Interviewer: The target is a UPF0149 family protein from Thermomonas.

Target sequence: MPGQQHAGQQQHQQCEQQGHVVRRRHPASVGKRAGAQQASRPARLLHCASRIESACVSETDLPGWDDVAAAADQLGLASTPAELHGGLCGWLAGGGGDSRSWPALVLADPLLPAPANGDALDRLRTASAAQLADTDFGFELLLPDEGQVIERAGGMFAWCRAFLGGFGLSVGEKKLSDEGEEALGDIANLAAARVDDVDPEGDEESLTEIEEYVRMAVLLLHADCAMGPRHRQRLH

Starting minibinder: NIKEIYESLKEKLSEIREMIEDFHNPEFRKLAEKAERFMEKAEKSGDEEELIYDLYYLIIRLRFFYRRDRKYFSLEFRFIKR

Structure prediction before any mutation:
Amino acid sequence: MPGQQHAGQQQHQQCEQQGHVVRRRHPASVGKRAGAQQASRPARLLHCASRIESACVSETDLPGWDDVAAAADQLGLASTPAELHGGLCGWLAGGGGDSRSWPALVLADPLLPAPANGDALDRLRTASAAQLADTDFGFELLLPDEGQVIERAGGMFAWCRAFLGGFGLSVGEKKLSDEGEEALGDIANLAAARVDDVDPEGDEESLTEIEEYVRMAVLLLHADCAMGPRHRQRLH
Amino acid sequence: NIKEIYESLKEKLSEIREMIEDFHNPEFRKLAEKAERFMEKAEKSGDEEELIYDLYYLIIRLRFFYRRDRKYFSLEFRFIKR
Repeated sequence: MPGQQHAGQQQHQQCEQQGHVVRRRHPASVGKRAGAQQASRPARLLHCASRIESACVSETDLPGWDDVAAAADQLGLASTPAELHGGLCGWLAGGGGDSRSWPALVLADPLLPAPANGDALDRLRTASAAQLADTDFGFELLLPDEGQVIERAGGMFAWCRAFLGGFGLSVGEKKLSDEGEEALGDIANLAAARVDDVDPEGDEESLTEIEEYVRMAVLLLHADCAMGPRHRQRLH
Repeated sequence: NIKEIYESLKEKLSEIREMIEDFHNPEFRKLAEKAERFMEKAEKSGDEEELIYDLYYLIIRLRFFYRRDRKYFSLEFRFIKR
């Protein structure tokens, strides 16, 4: 069996480059990665892999941090990979179209060209859209995985700030559930957060829990905006 | 494919119910019961395809609620209270 859906041996090797690759944490408890996520593993056997095919099977895996950064640099963008991913996910979660021209939309710069097919920014779009729709809850955040907790937390806060920007561009007048309104408010609080006196050991656990919370909050917001009032009425 | 997705969602709901037994919260119990009722309706009516997104949404809400209650206030004390 291929073991890891997005992480064959290659993705494992690339974890250090890609930053916050979900494959680090084998699915062990909740969600697709932490354990419970593996429930749908057999459905991925359609792409059953040799060693090299494991990397290719994972069209839902995010590009690595360095690859996204290099692509952004080639377009002259000052945004970090976390900011680009956050903005993209905000746009998608608010119901924005899955567009090849997403940097122009998300960054509100119509002069930006569409990333080339297969470029890291193009792959970021396709993987993110797939992850948001994944019924195994495989959505992950592209965050810095190097540095001290204080810097990595700052990356999380920047991700949330960018998310709010993209979400605001796409959500329009859509109504959110009560839980969605709370989730959005919490993301806003994180976007405005700062890190002054951090307890590194305690804050490592807290940052992990924040990441899991933001994952669920974004999935909830995406469901609110993509499923519409009909589903909320039936479930409330 | 629909059957595989549906079985996966049932499995996830079972995992959530185990969490609920350890974490007593009436809101979780209500939502979990709602999800079970939707699964029963889908099996009886054969409308699994139509109800899969409703079940998926309810599971997301359950997971969100669990995460919110367990860690939200700790986060504010560590990063935001300053």

Designer: Every structure and binding effect here is computed rather than measured.

Interviewer: How is binding affected when the binder has alanine in place of Glu15, isoleucine in place of Leu58 and lysine in place of Arg67?

Designer: Predicted binding decreases, so the start remains the working design. Arg67, on helix 3, forms a salt bridge with target Glu209 and lies against Glu212 and Tyr213, while the shorter lysine only grazes them. Ile58 nearly loses target Leu235, and position 15 makes no steady contact either way. Either loss could contribute.

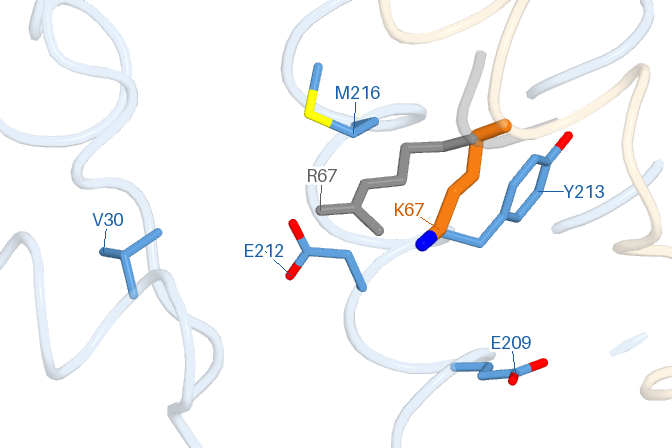
Lysine in place of Arg67 near target Glu209, Glu212 and Tyr213, with the old side chain gray, the new one orange and target residues blue. Here and below, any dashes link polar atoms that lie close in one sampled model; the text counts only contacts that most of the models share.

Interviewer: Is a mutant with tryptophan in place of Glu15 and glutamine in place of Lys71 stronger or weaker?

Designer: Weaker, as modeled. Both gain contacts, Trp15 with target Gln11, Gln14 and Cys15, and Gln71 with target Glu209. But the binder shifts and Arg67 loses its salt bridge, so the new contacts may not repay the disturbance.

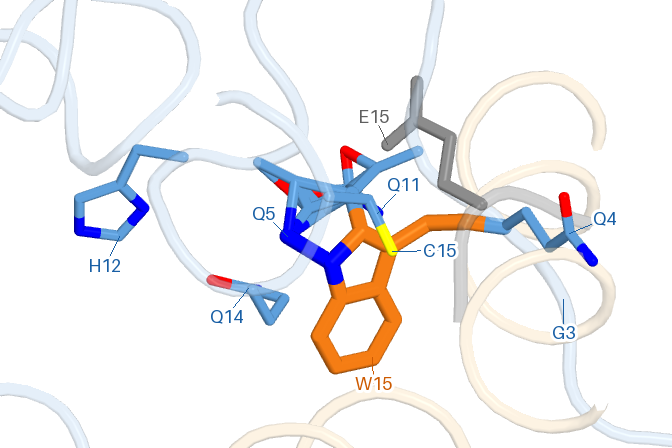
Tryptophan in place of Glu15 near target Gln11, Gln14 and Cys15, with the old binder overlaid on the new pose.

Interviewer: Is binding preserved with arginine in place of Tyr56, valine in place of Ile60, and asparagine in place of both Arg68 and Arg78?

Designer: No, predicted binding falls sharply, and no reliable bound arrangement emerges. Tyr56 and Ile60 normally cover target Phe137, while Arg68 pairs with target Glu182, and Arg78 with Asp199 and Asp203. Neutral asparagine cannot form those salt bridges, but no single mutation can be blamed.

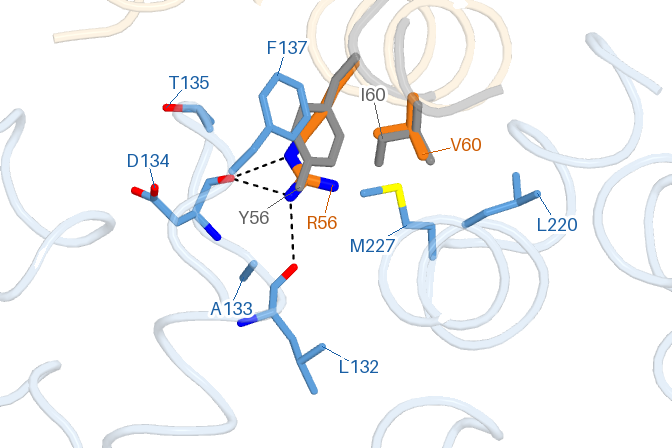
Arginine in place of Tyr56 and valine in place of Ile60, near target Asp134, Phe137 and Leu220.

Interviewer: What happens to affinity with aspartate in place of Glu11, serine in place of Glu15, phenylalanine in place of Lys34 and lysine in place of Arg78?

Designer: Computed affinity holds steady, and the mutations are set aside. Lys78 keeps the bridge to target Asp203 and exchanges Asp199 for the backbone of Asp197, so either positive side chain seems to serve. Phe34 trades a hydrogen bond to target His236 for contact with Leu235. Binder positions 11 and 15 stay off the interface.

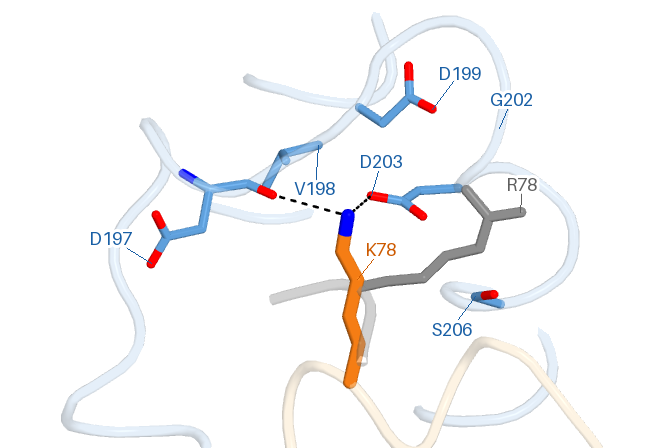
Lysine in place of Arg78 near target Asp197, Asp199 and Asp203.

Interviewer: Is binding better or worse with glutamine in place of Glu4, methionine in place of Phe38, leucine in place of Ile59 and alanine in place of Ile60?

Designer: Worse, in the prediction. Ile60 fits against target Phe137, Leu219 and Leu220, a hydrophobic patch that alanine is probably too small to fill. Met38 also loses target Leu235. Leu59 retains Phe137, and position 4 has no lasting contact.

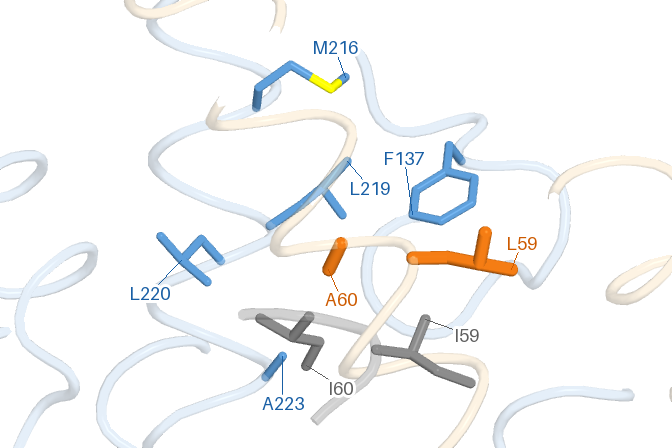
Alanine in place of Ile60 and leucine in place of Ile59, near target Phe137, Leu219 and Leu220.

Interviewer: Do lysine in place of Arg61 and leucine in place of Tyr72 gain affinity?

Designer: No, predicted affinity is unchanged, as is the working design. Lysine preserves the salt bridge to target Glu179, suggesting that charge is what counts there. Neither residue at 72 engages the target.

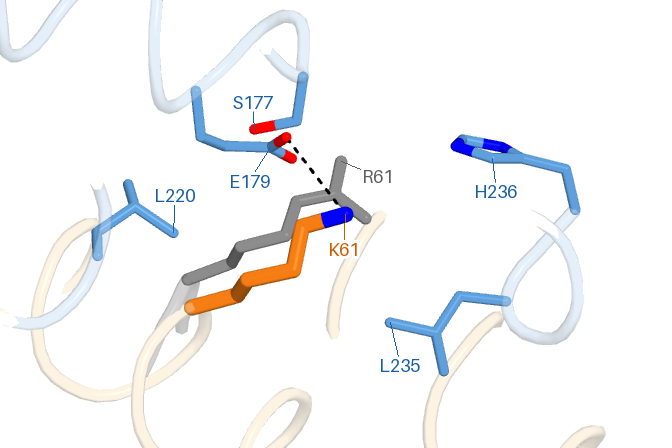
Lysine in place of Arg61 near target Glu179, with the old binder overlaid on the new pose.

Interviewer: How would you classify alanine in place of Tyr53, isoleucine in place of Lys71 and leucine in place of Ile80?

Designer: Predicted binding increases, and this becomes the working design. Unlike the lysine, Ile71 rests on target Ile210 and Tyr213. Leu80, on helix 4, lies against target Asp186 and Leu190, and its backbone hydrogen-bonds to Asn189. Position 53 leaves target His231 for Pro42, Leu45 and Leu46. Added hydrophobic contact plausibly helps, though the credit is shared.

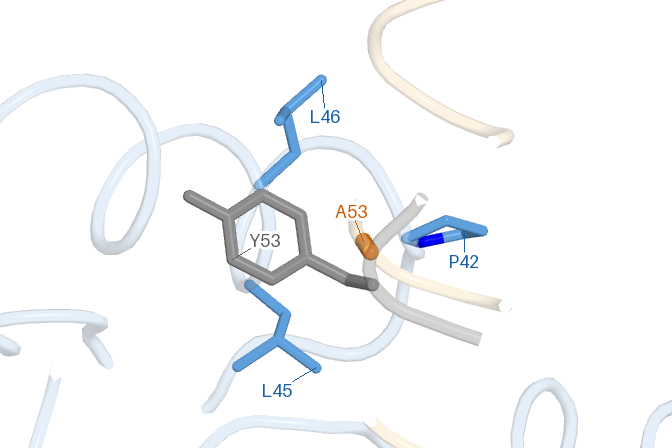
Alanine in place of Tyr53 near target Pro42, Leu45 and Leu46, with the old binder overlaid on the new pose.

Interviewer: Stronger or weaker with isoleucine in place of Glu48, tyrosine in place of Leu55 and tyrosine in place of Phe64?

Designer: About on par, as modeled, so none is kept. Phe64 nestles among target Ala183, Tyr213, Met216, Ala217 and Leu220. Tyrosine adds hydrogen bonds, including to Glu182 and Tyr213, but loses Met216, and the cost of burying its hydroxyl may cancel the gain. Positions 48 and 55 stay clear of the target.

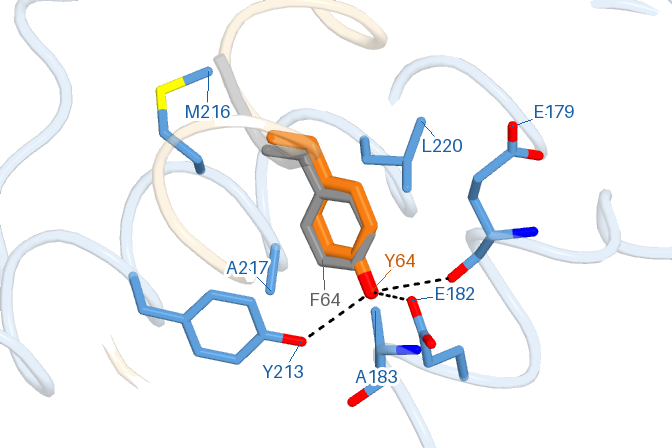
Tyrosine in place of Phe64 near target Glu182, Tyr213 and Met216.

Interviewer: Does binding survive arginine in place of Lys12 and methionine in place of Arg67?

Designer: It is predicted to weaken. Arg12, on helix 1, keeps target Phe137 but loses the salt bridge to Asp136. Met67 gains target Met216 but gives up bridges to Glu209 and Glu212. The combined loss of charge pairs may be responsible.

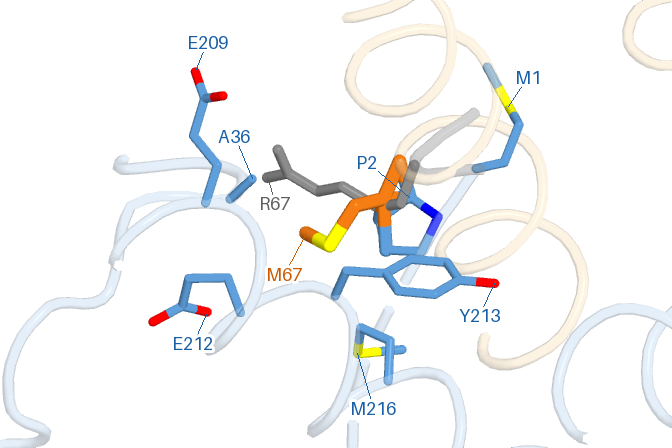
Methionine in place of Arg67 near target Glu209, Glu212, Tyr213 and Met216.

Interviewer: What do asparagine in place of Glu50, lysine in place of Asp54 and leucine in place of Arg67 do to affinity?

Designer: They lower it, in the model. Leu67 makes the same trade as methionine, Lys54 loses a hydrogen bond to target His231, and Asn50 loses only faint contacts. A positive charge at 54 may also be unwelcome near target Arg234.

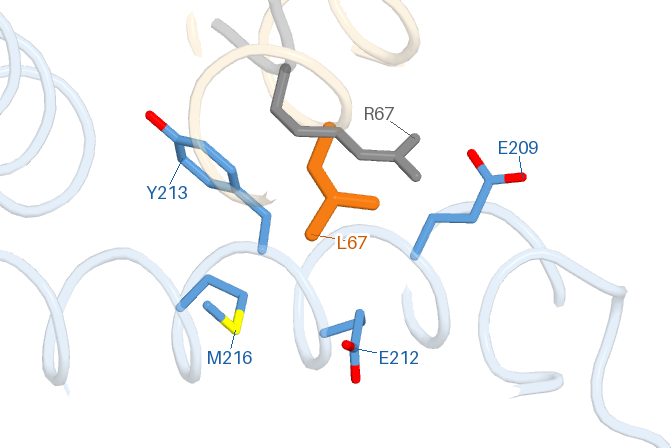
Leucine in place of Arg67 near target Glu209, Glu212, Tyr213 and Met216.

Interviewer: Better or worse with arginine in place of Lys12 and proline in place of Arg63?

Designer: Far worse, by prediction. Arg12 again misses target Asp136. Pro63 retains target Met216 but loses Phe137, as does the binder's Ile59. Proline lacks the backbone hydrogen a helix needs, so it probably distorts helix 3.

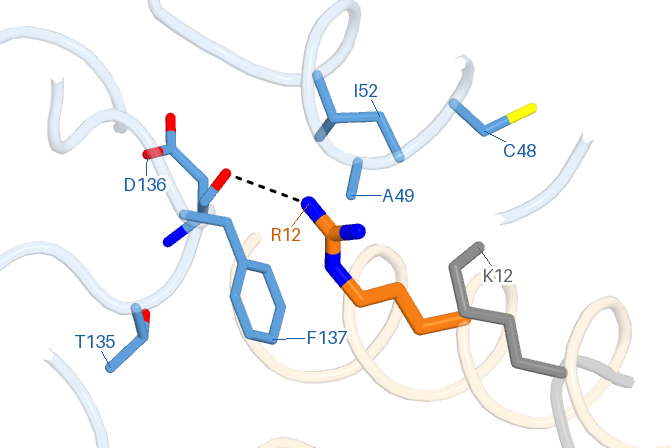
Arginine in place of Lys12 near target Thr135, Asp136 and Phe137.

Interviewer: Is there a gain from methionine in place of Leu75, arginine in place of Phe79 and glutamine in place of Arg82?

Designer: No, computed affinity stays level, and the working design stands. Arg79 swaps broad packing, including target Phe157, Val198 and Ile210, for a hydrogen bond to the Asp197 backbone. Met75 and Gln82 let go of target Glu209 and Asn189. The contacts don't explain why this costs so little.

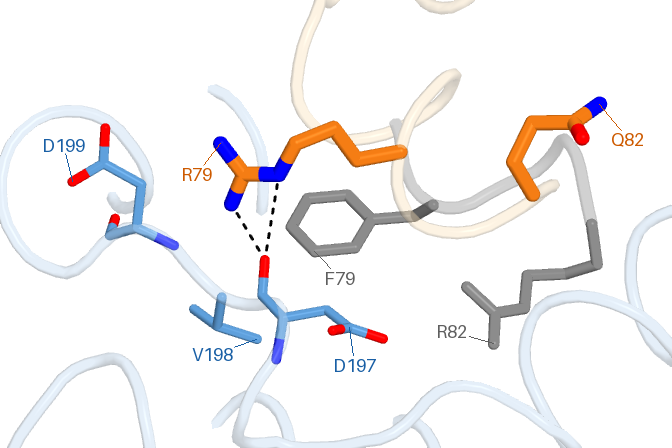
Arginine in place of Phe79 and glutamine in place of Arg82, with target Asp197, Val198 and Asp199 and the old binder overlaid on the new pose.

Interviewer: How does binding respond to threonine in place of Met19 and glutamate in place of Lys34?

Designer: It is predicted to increase, and both join the working design. Glu34, on helix 2, leaves target His236 for Leu235, while position 19 has no steady contact before or after. These small changes offer no clear explanation.

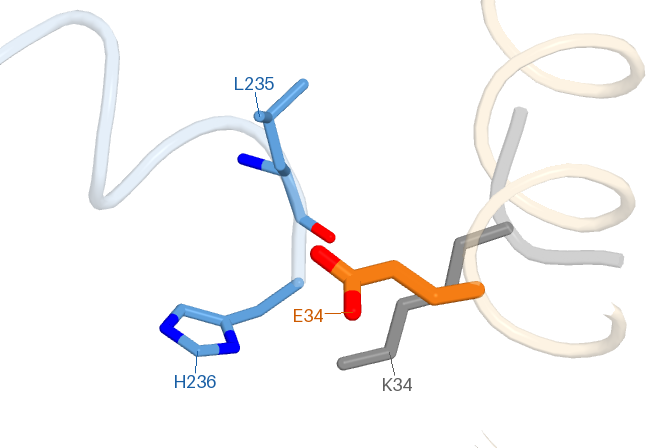
Glutamate in place of Lys34 near target Leu235 and His236.

Interviewer: Is a mutant with tyrosine in place of Asn1 and threonine in place of Arg70 stronger or weaker?

Designer: Weaker, as computed. Arg70 pairs with target Glu209, which short, neutral threonine hardly reaches, and position 1 stays unengaged. The binder also shifts, taking Tyr57 off target Leu220, so the lost bridge may be only part of it.

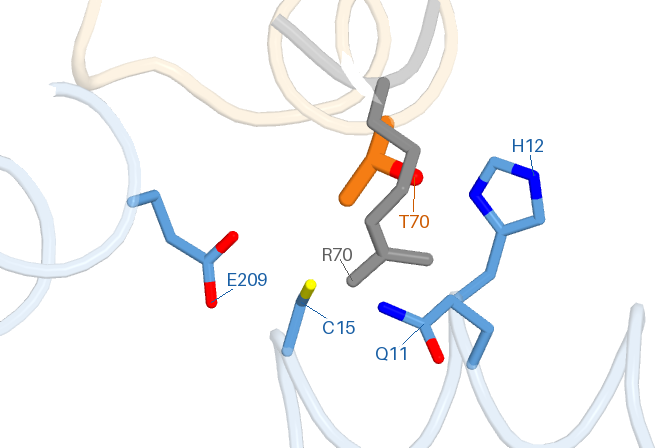
Threonine in place of Arg70 near target Glu209.

Interviewer: Is binding preserved with glutamine in place of Glu27, alanine in place of Lys30, arginine in place of Tyr56 and alanine in place of Glu76?

Designer: Preserved and improved, in the prediction, making this the working design. Arg56 keeps tyrosine's contacts with target Thr135 and Phe137, drops Met227, and hydrogen-bonds to the backbone of Leu132 and Asp134. Its earlier poor showing therefore probably reflects the accompanying mutations. Ala76 newly meets target Ser206 and Ile210, removing a negative charge near an acidic surface. Positions 27 and 30 make no steady contact.

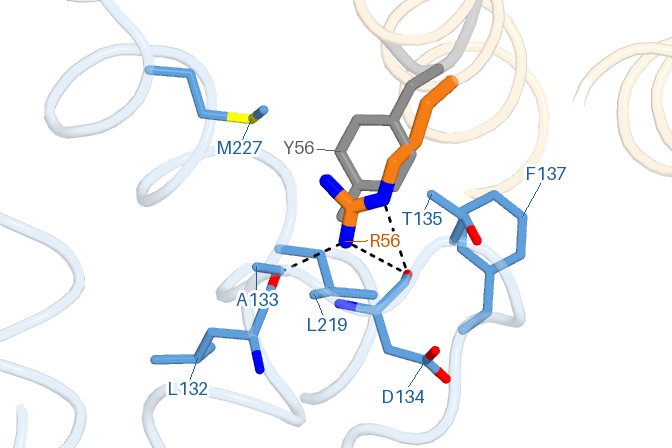
Arginine in place of Tyr56 near target Leu132, Asp134, Thr135 and Phe137.

Interviewer: What do valine in place of Ile59 and leucine in place of Arg67 do to affinity?

Designer: Nothing meaningful is predicted, so neither is kept. Val59 still touches target Phe137. Leu67 gains target Met216, and both it and Arg70 lose their bridges to Glu209, which the binder's Ser74 now hydrogen-bonds. Arg67 thus looks replaceable here, and the earlier declines may depend on the other mutations or the surrounding design.

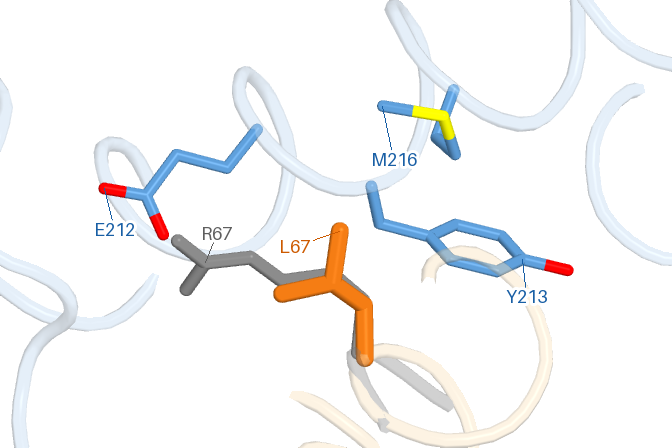
Leucine in place of Arg67 near target Glu212, Tyr213 and Met216.

Interviewer: Which design is best overall?

Designer: The working design that gained Arg56 and Ala76, predicted to bind far better than the start. It also carries Thr19, Gln27, Ala30, Glu34, Ala53, Ile71 and Leu80.

Final sequence: NIKEIYESLKEKLSEIRETIEDFHNPQFRALAEEAERFMEKAEKSGDEEELIADLRYLIIRLRFFYRRDRIYFSLAFRFLKR

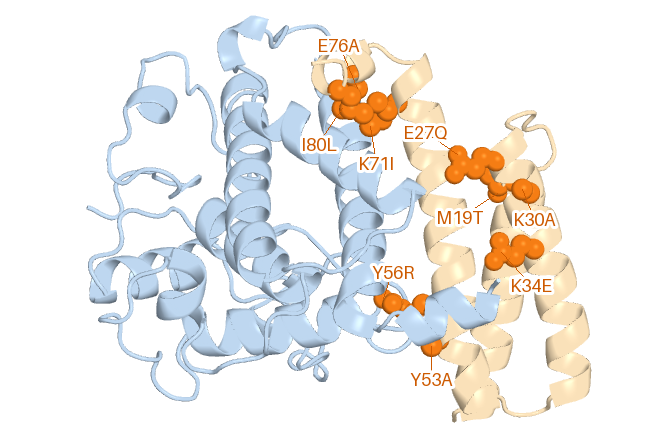
The final complex, with the target pale blue, the binder pale orange and side chains that differ from the start as orange spheres.

Interviewer: What does this target want from a binder?

Designer: The predictions favor an unbroken helix 3 with a hydrophobic center: Tyr57, Ile60 and an aromatic ring at 64, covering target Phe137, Met216 and Leu220. Arg56 suits the backbone of the loop beside Phe137, and nonpolar residues at 71, 76 and 80 extend the interface over target Ile210, Tyr213 and Leu190.

Around that center, they favor positive side chains facing the target's acids: Lys12 for Asp136, arginine or lysine at 61 and 78 for Glu179 and Asp203, Arg68 for Glu182 and Asp186, and Arg70 for Glu209, with Arg67 more negotiable. They disfavor proline at 63, a smaller residue at 60, arginine at 12 and charge reversal at 54, though each of those lessons comes from combined mutations.